# Shaping an antibody Fv against a DUF1871 family protein

The target, a DUF1871 family protein from Anaerococcus: MKIDNIIKEWDPYSLFPFAPKDEYNAEINQIKSFIKKEKDIDNLAKYLESIFDVDFIYDENKKNFLEIAKELV

The starting antibody Fv: VH: EVQLVQSGAEVKKPGSSVKVSCKASGYTLKAYIYSWVRQAPGQGLEWMGEILLIMDRAYYAQKFQGRVTITADESTSTAYMELSSLRSEDTAVYYCARLDLAEDKVYYWGQGTLVTVSS VL: NFMLTQPHSVSESPGKTVTISCTRSSGSISSDPLQWYQQRPGSAPTTVIYRGSNRPSGVPDRFSGSIDSSSNSASLTISGLKTEDEADYYCQSQDTDDFYVVFGGGTKLTVL

Folding the sequences together gives this model.
């Protein structure tokens, strides 16, 4: 629930409102699984970079992986 | 400004299929969304579906689910809409519209393709 | 699914101001972004307003959009009407939770 809202509000690919709100569900599930095993913010930020393709994050202000990782923990 | 050029008008018989193409000038980028909207004679605009290239996923209006297929060929910068099991009420102008997620997020429309379904 | 209701037609003289309404039948009009399209006779639609009040590059500032949550409606306002503004106008919104796109029925603007 909190993780879902953070990722949807972040919207790294700038999909909304042009796509369903559940478009990030696969990534959200991966993040939920990772956080069960790992709480380190720097490691989470690196994980976010591994599952979201930076080349498709067209808004430079949304390349804020460390800030998003802080919100998720 | 992007230019979208659609395939020419078609006359089809009931029960057949039509595939309309929409070619964009320039390179195709993953940031593009292609939407398909139709307009029956004297009627309003009706959304049919879209394809998100960044997610490689198509979404369809419930009314057309099972009859419409939306695809894109990035190598030719061309999007396609195929409508099967055609009926007379499918007679309409079919528009493609493209949105660039990396830019102003405004749809730019093709010129339209008239599809006439008659026996 | 919700509907977007527009007047069937409006008319006004050159130089005057016209407002075209778009009322959402269920759910809040503020929950989802709303667009306005202009379609001149024989032409494809073009976007004149997106996300409630924004103008794409090249659209004159005499076109403006607004949202009124109390009446659950959006408005397209065209000031300083010109004969070239004679067209059909459509509002459009979507529901991203259940994902479907809705157009209004369209409004024919006549400039007399």
């Amino acid at each position: 629930m909190k993780i879902d809202n953070i990722i949807k509000e972040w919207d790294p690919y700038s999909l909304f409102p042009f796509a369903p709100k559940d478009e990030y569900n696969a990534e959200i599930n991966q993040i939920k699984s990772f956080i069960k095993k790992e709480k380190d913010i720097d490691n989470l930020a690196k994980y976010l970079e591994s599952i979201f393709d930076v080349d498709f994050i067209y808004d430079e202000n949304k390349k804020n992986f460390l800030e998003i990782a802080k919100e998720l923990v | 400004e992007v230019q979208l050029v659609q395939s020419g008008a078609e006359v089809k018989k009931p029960g057949s299929s039509v595939k309309v193409s929409c070619k964009a000038s320039g390179y195709t980028l993953k940031a593009y969304i292609y939407s398909w909207v139709r307009q029956a004679p004297g009627q309003g605009l009706e959304w049919m579906g879209e394809i998100l290239l960044i997610m490689d996923r198509a979404y369809y209006a419930q009314k057309f689910q099972g009859r419409v297929t939306i695809t894109a060929d990035e190598s030719t910068s061309t999007a396609y809409m195929e409508l099967s099991s055609l009926r007379s009420e499918d007679t309409a102008v079919y528009y493609c519209a493209r949105l660039d997620l990396a830019e102003d997020k405004v749809y730019y429309w093709g010129q339209g393709t008239l599809v006439t379904v008659s026996s | 699914n919700f509907m977007l209701t527009q007047p069937h037609s409006v008319s006004e003289s050159p130089g005057k101001t016209v407002t075209i309404s778009c009322t959402r039948s269920s759910g809040s009009i503020s929950s989802d972004p709303l667009q306005w399209y202009q379609q001149r006779p024989g032409s494809a639609p073009t976007t004149v307003i997106y996300r409630g009040s924004n103008r794409p590059s090249g659209v004159p500032d005499r076109f403006s959009g607004s949202i009124d949550s109390s009446s659950n409606s959006a408005s397209l306002t065209i000031s300083g009407l010109k004969t070239e503004d004679e067209a059909d106008y459509y509002c459009q919104s979507q529901d991203t939770d259940d994902f479907y796109v809705v157009f209004g029925g369209g409004t024919k603007l006549t400039v007399l």

Binder residues carry H: or L: for the heavy or light chain and are numbered sequentially along each, not by an antibody scheme. Target residues have no prefix.

The site centres on a largely hydrophobic loop running from Tyr13 to Lys21, with Phe18 near its middle. Glu23 follows in a helix, and another loop supplies Phe56 and Tyr58. All structures and outcomes here are computed, not measured.

## The heavy-chain loops and the target's hydrophobic face

With H:Ala31 to Tyr and H:Lys105 to Val, would the binder hold the target more firmly?

Prediction: No, less firmly than the starting design. Originally H:Ala31, in CDR-H1, rests against Tyr58 and hydrogen-bonds to it through its backbone, while H:Lys105, in CDR-H3, lies on Phe18. The variant cannot be placed reliably, so its contacts offer no explanation.

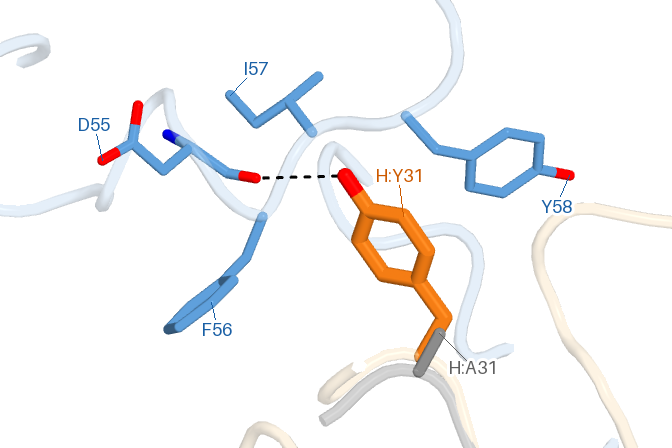
H:Ala31 to Tyr near target Phe56 and Tyr58, with the old side chain gray, the new one orange and target residues blue. Each close-up shows one of several predicted models, with close polar atoms joined by dashes; the text follows the consensus of the predictions, so the two can differ.

Do H:Glu50 to Trp, H:Ile54 to Tyr and L:Pro33 to Ile disrupt association with the target?

Prediction: Yes, modelled association is disrupted, and the starting design stays. In CDR-H2, the tryptophan only grazes Phe18, while the tyrosine keeps Tyr13 and Phe56 and adds Leu15. The CDR-L1 isoleucine meets Pro17 as proline did. The light chain even gains contacts with Phe18, so touching more of the target does not guarantee a better design.

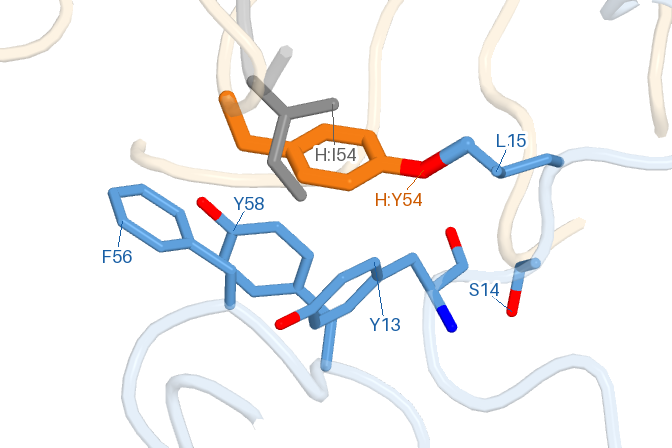
H:Ile54 to Tyr beside target Tyr13, Leu15 and Phe56.

Would H:Lys30 to His with H:Leu52 to Tyr count as affinity maturation?

Prediction: No, predicted affinity erodes sharply, and both swaps are dropped. H:Lys30 had leaned on Phe56 and H:Leu52 on Ala19, but the variant has no trustworthy pose. An aromatic ring may be too bulky beside Ala19, though this round cannot separate the swaps.

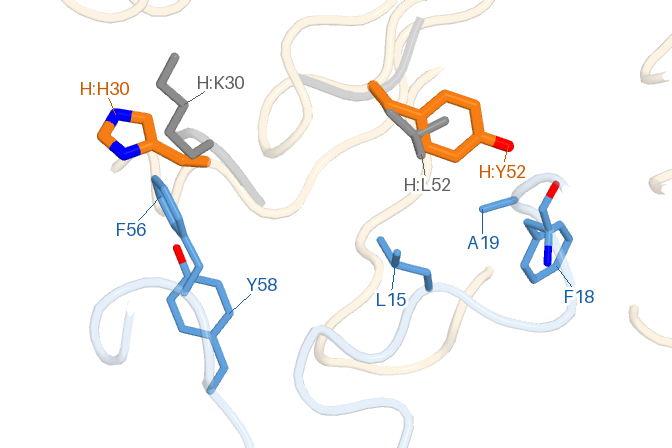
H:Leu52 to Tyr and H:Lys30 to His, with target Phe18, Ala19 and Phe56.

Would H:Tyr59 to Phe and H:Leu99 to Pro give a firmer hold?

Prediction: No, the expected hold is weaker, and neither is kept. Phenylalanine lacks the hydroxyl with which H:Tyr59 bonds to Glu23, and proline could distort CDR-H3 where H:Leu99 meets Phe18. Both are inferences from the old contacts, since the variant's placement is uncertain.

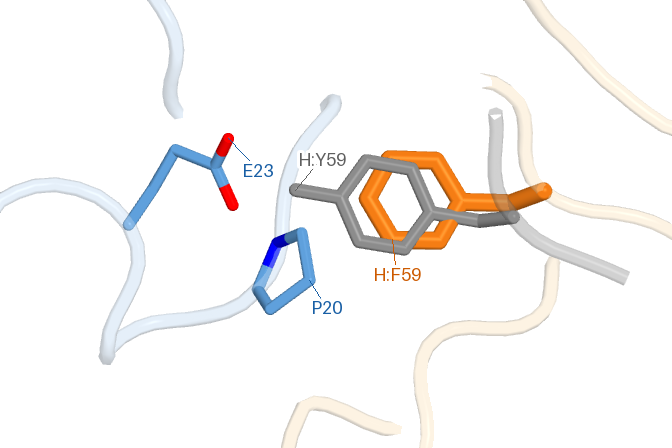
H:Tyr59 to Phe beside target Pro20 and Glu23.

Does pairing H:Leu52 to Ile with L:Asp32 to Glu disrupt association?

Prediction: No, computed association is promoted, and this becomes the best design so far. Isoleucine sits on Ala19 as leucine did, but branches closer to the backbone. The longer glutamate just reaches Pro17, where aspartate had no lasting contact, and L:Asp97 now meets Lys21. Either swap might be subtly improving the fit.

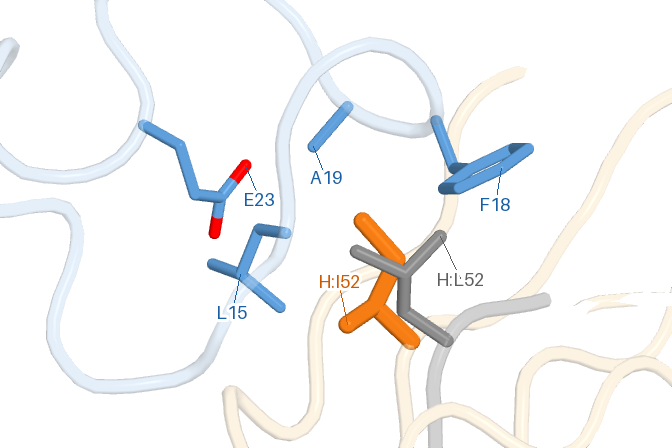
H:Leu52 to Ile among target Leu15, Phe18 and Ala19.

Are H:Ala31 to Pro and H:Ile54 to Leu affinity-maturing changes?

Prediction: No, predicted affinity stays about flat, so neither carries forward. Proline takes over the contact with Tyr58, and leucine those with Tyr13 and Phe56. Elsewhere, packing is gained at Tyr58 and Pro17 and lost at Lys21. These aromatic target residues seem to accept more than one aliphatic shape.

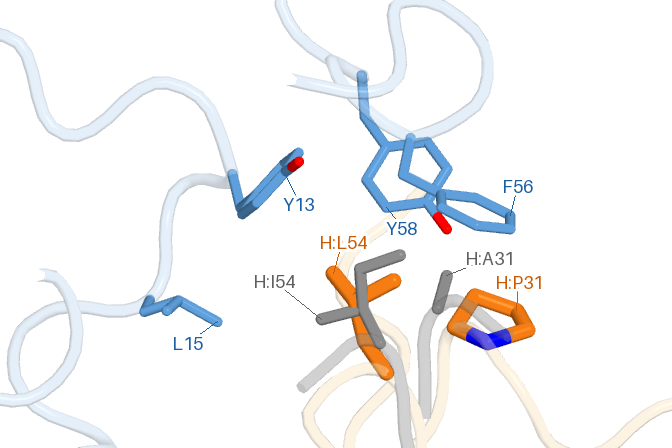
H:Ile54 to Leu and H:Ala31 to Pro, with target Tyr13, Phe56 and Tyr58.

With H:Ile52 to Leu and H:Tyr59 to Ile, would the binder grip more firmly?

Prediction: No, the modelled grip loosens, and the best design so far stands. The restored leucine touches Ala19 and Glu23. H:Ile59 keeps Pro20 but loses tyrosine's packing and hydrogen bond with Glu23, and a new salt bridge from H:Arg57 to Asp22 does not rescue the design. Both rounds that remove this hydroxyl fare worse, although this one also undoes an earlier swap.

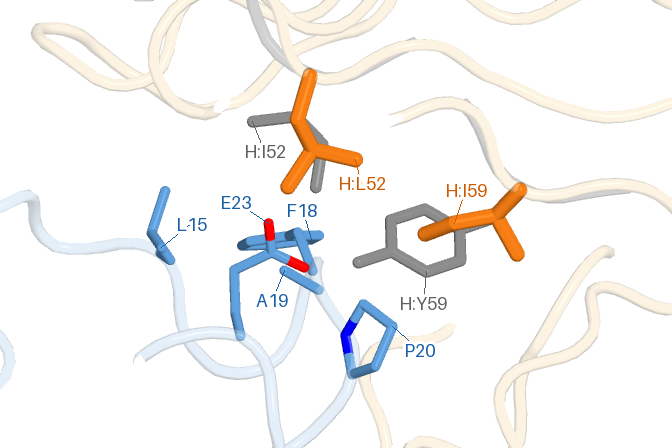
H:Ile52 to Leu and H:Tyr59 to Ile, with target Ala19, Pro20 and Glu23.

## CDR-L3 and CDR-H3 around the Phe18 loop

Do H:Ala31 to Arg and L:Thr96 to Gln disrupt association?

Prediction: No, association is predicted to improve, and both join the best design so far. Arginine still lies against Tyr58. Glutamine preserves threonine's contacts with Pro17 and Lys21, and its longer side chain also reaches Pro20 and hydrogen-bonds to the Ala19 backbone. Meanwhile H:Thr28 gains Phe56, H:Met55 gains Tyr24 and H:Leu101 gains Tyr58. An amide suits a loop with exposed backbone groups, but the credit may be shared.

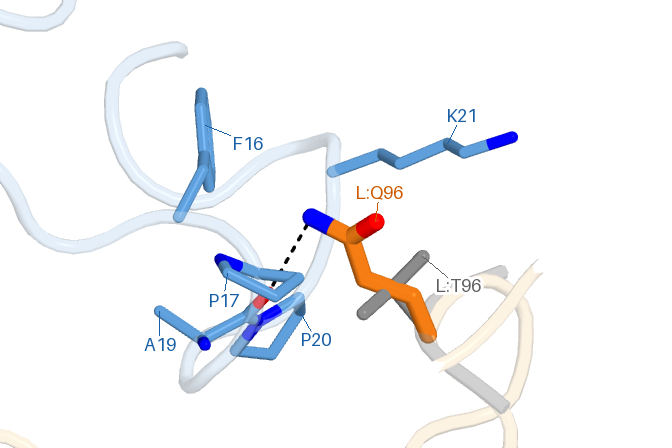
L:Thr96 to Gln against target Pro17, Ala19, Pro20 and Lys21.

Would H:Lys105 to Val with L:Asp97 to Lys mature affinity?

Prediction: No, computed affinity erodes, and the pair is set aside. H:Lys105 had stretched across Ser14 and Phe18, whereas the short valine hardly reaches Phe18. L:Asp97 had formed a salt bridge with Lys21, and its replacement makes no stable contact, plausibly because like charges repel. L:Pro33 and L:Arg51 also lose Phe18.

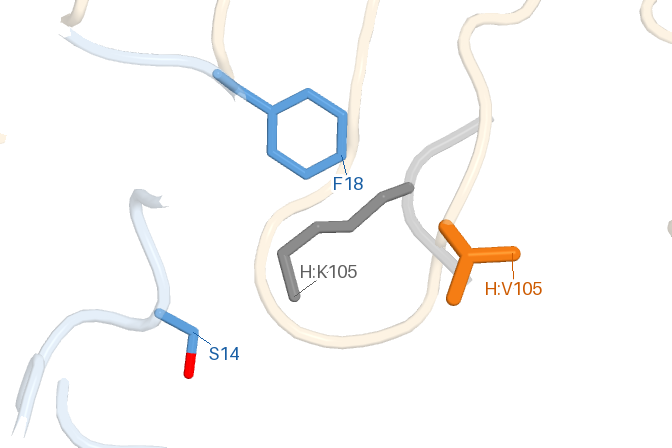
H:Lys105 to Val beside target Ser14 and Phe18.

Would H:Leu101 to Met and L:Gln96 to Leu tighten the hold?

Prediction: No, the expected hold is far weaker, and neither stays. Methionine retains Leu15 but gives up Tyr58. L:Leu96 keeps Pro17 and the backbone-to-backbone bond with Lys21, and trades Pro20 for Phe16. Its side chain cannot hydrogen-bond to Ala19, which suggests that hydrophobic contact is a poor substitute here.

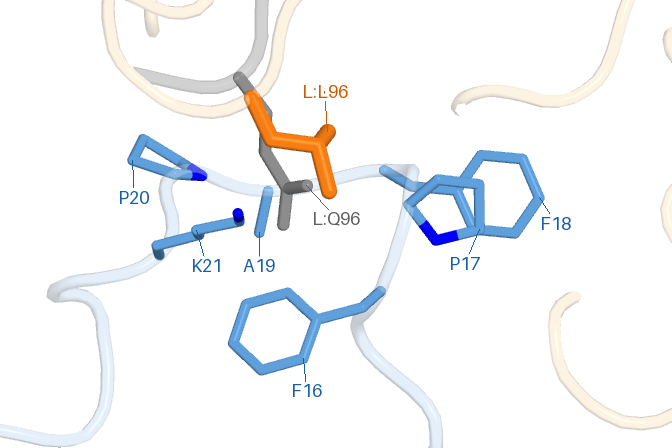
L:Gln96 to Leu along the target loop from Phe16 to Lys21.

Does combining H:Ala102 to Pro with L:Gln96 to Thr disrupt association?

Prediction: Yes, modelled association is severely disrupted, leaving the best design so far unchanged. Proline meets Tyr58 as alanine did, but H:Leu101 loses Tyr58 and H:Lys105 loses Ser14, perhaps because CDR-H3 shifts. Threonine holds only Lys21, without Pro17, Pro20 or the Ala19 bond. The case for glutamine grows, though it is never changed alone.

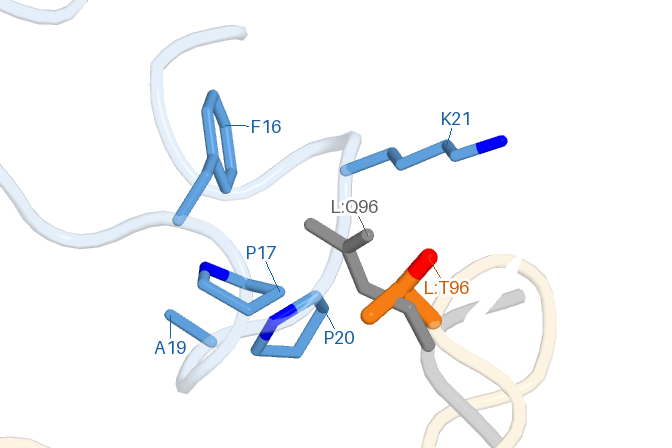
L:Gln96 to Thr near target Pro17, Ala19, Pro20 and Lys21.

Would H:Ile52 to Arg and H:Leu101 to Arg be considered affinity-maturing?

Prediction: No, predicted affinity falls steeply, and both are discarded. H:Ile52 had touched Leu15 and Ala19, and H:Leu101 had touched Leu15 and Tyr58. No dependable pose emerges, but long, charged side chains are probably costly to bury against such a nonpolar surface.

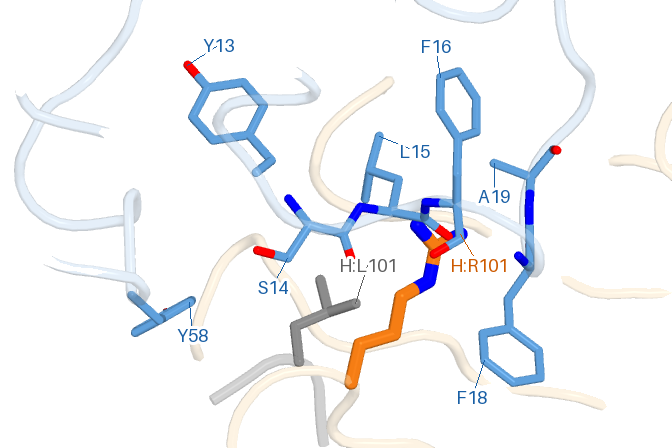
H:Leu101 to Arg, laid onto the earlier design's pose, near target Leu15, Phe18 and Tyr58.

Given H:Leu99 to Ala and L:Gln94 to Gly, would the binder hold on more firmly?

Prediction: No, far less firmly in the model, so neither is adopted. Alanine still touches Phe18, with less surface to offer, and glycine loses glutamine's hydrogen bond to the Pro17 backbone. Other contacts rearrange, with H:Leu101 reaching Phe18 while H:Thr28 leaves Phe56. Trimming both side chains may leave the central loop poorly supported.

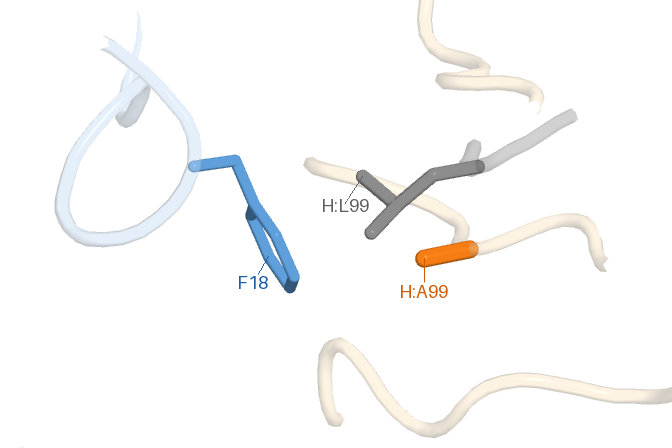
H:Leu99 to Ala beside target Phe18.

## CDR-H2 and the light chain, from Phe18 to Glu23

Do H:Asp56 to Gly, H:Arg57 to Thr and L:Ser31 to Glu disrupt association?

Prediction: No, computed association is promoted, and all three enter the best design so far. Arginine's salt bridge and hydrogen bond to the Glu23 backbone give way to a threonine that both nestles against Glu23 and hydrogen-bonds to it. A compact polar group may cost less to hold in place than a flexible arginine. The other two positions have no persistent target contact before or after, but could act indirectly.

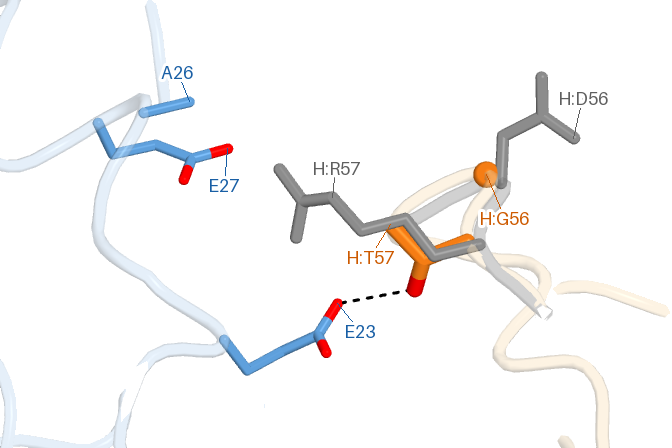
H:Arg57 to Thr and H:Asp56 to Gly, with target Glu23, Ala26 and Glu27.

Does H:Leu53 to Pro with L:Phe99 to Tyr amount to affinity maturation?

Prediction: Yes, predicted affinity matures, and both are kept. Tyrosine preserves the ring's contacts with Phe18, Ala19 and Pro20 and adds a hydrogen bond to the Phe18 backbone. H:Lys105 also gains a bond to the Ser14 backbone. The hydroxyl is a plausible cause, although proline, which like leucine makes no regular contact, might help by stiffening CDR-H2.

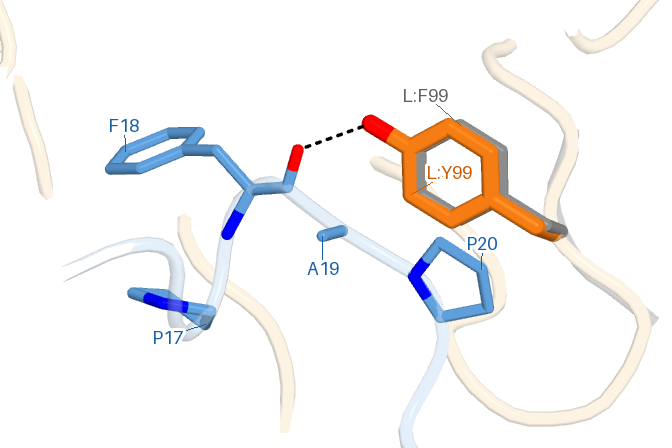
L:Phe99 to Tyr against target Phe18, Ala19 and Pro20.

## The whole interface

That round yields the best design overall, with a confidently modelled interface and predicted binding far better than at the start. It carries H:Ala31 to Arg, H:Leu52 to Ile, H:Leu53 to Pro, H:Asp56 to Gly, H:Arg57 to Thr, L:Ser31 to Glu, L:Asp32 to Glu, L:Thr96 to Gln and L:Phe99 to Tyr.

Its sequence: VH: EVQLVQSGAEVKKPGSSVKVSCKASGYTLKRYIYSWVRQAPGQGLEWMGEIIPIMGTAYYAQKFQGRVTITADESTSTAYMELSSLRSEDTAVYYCARLDLAEDKVYYWGQGTLVTVSS VL: NFMLTQPHSVSESPGKTVTISCTRSSGSISEEPLQWYQQRPGSAPTTVIYRGSNRPSGVPDRFSGSIDSSSNSASLTISGLKTEDEADYYCQSQDQDDYYVVFGGGTKLTVL

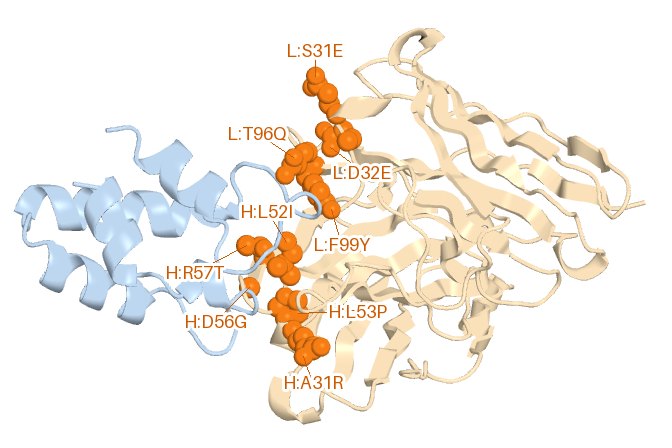
The final complex, with the target pale blue, the binder pale orange and side chains that differ from the start as orange spheres.

So what does this target want from a binder? Every round changes several residues, so preferences at single positions remain inferences.

The predictions favor aliphatic side chains on the hydrophobic face: H:Ile33 and H:Leu99 on Phe18, H:Ile52 on Ala19, H:Leu101 between Leu15 and Tyr58, and isoleucine or leucine at H:54 against Tyr13 and Phe56. Around these, they favor side chains that can hydrogen-bond to the central loop's backbone, namely L:Gln94, L:Gln96, L:Tyr99 and H:Lys105. The target's charged residues are best met by the hydroxyls of H:Thr57 and H:Tyr59 at Glu23, and by acidic L:Asp97 at Lys21.

The same predictions argue against bulky or charged residues at H:52, charge at H:101, shortening the side chains around Phe18, placing a positive charge opposite Lys21, and removing the amides and hydroxyls that bond to the target.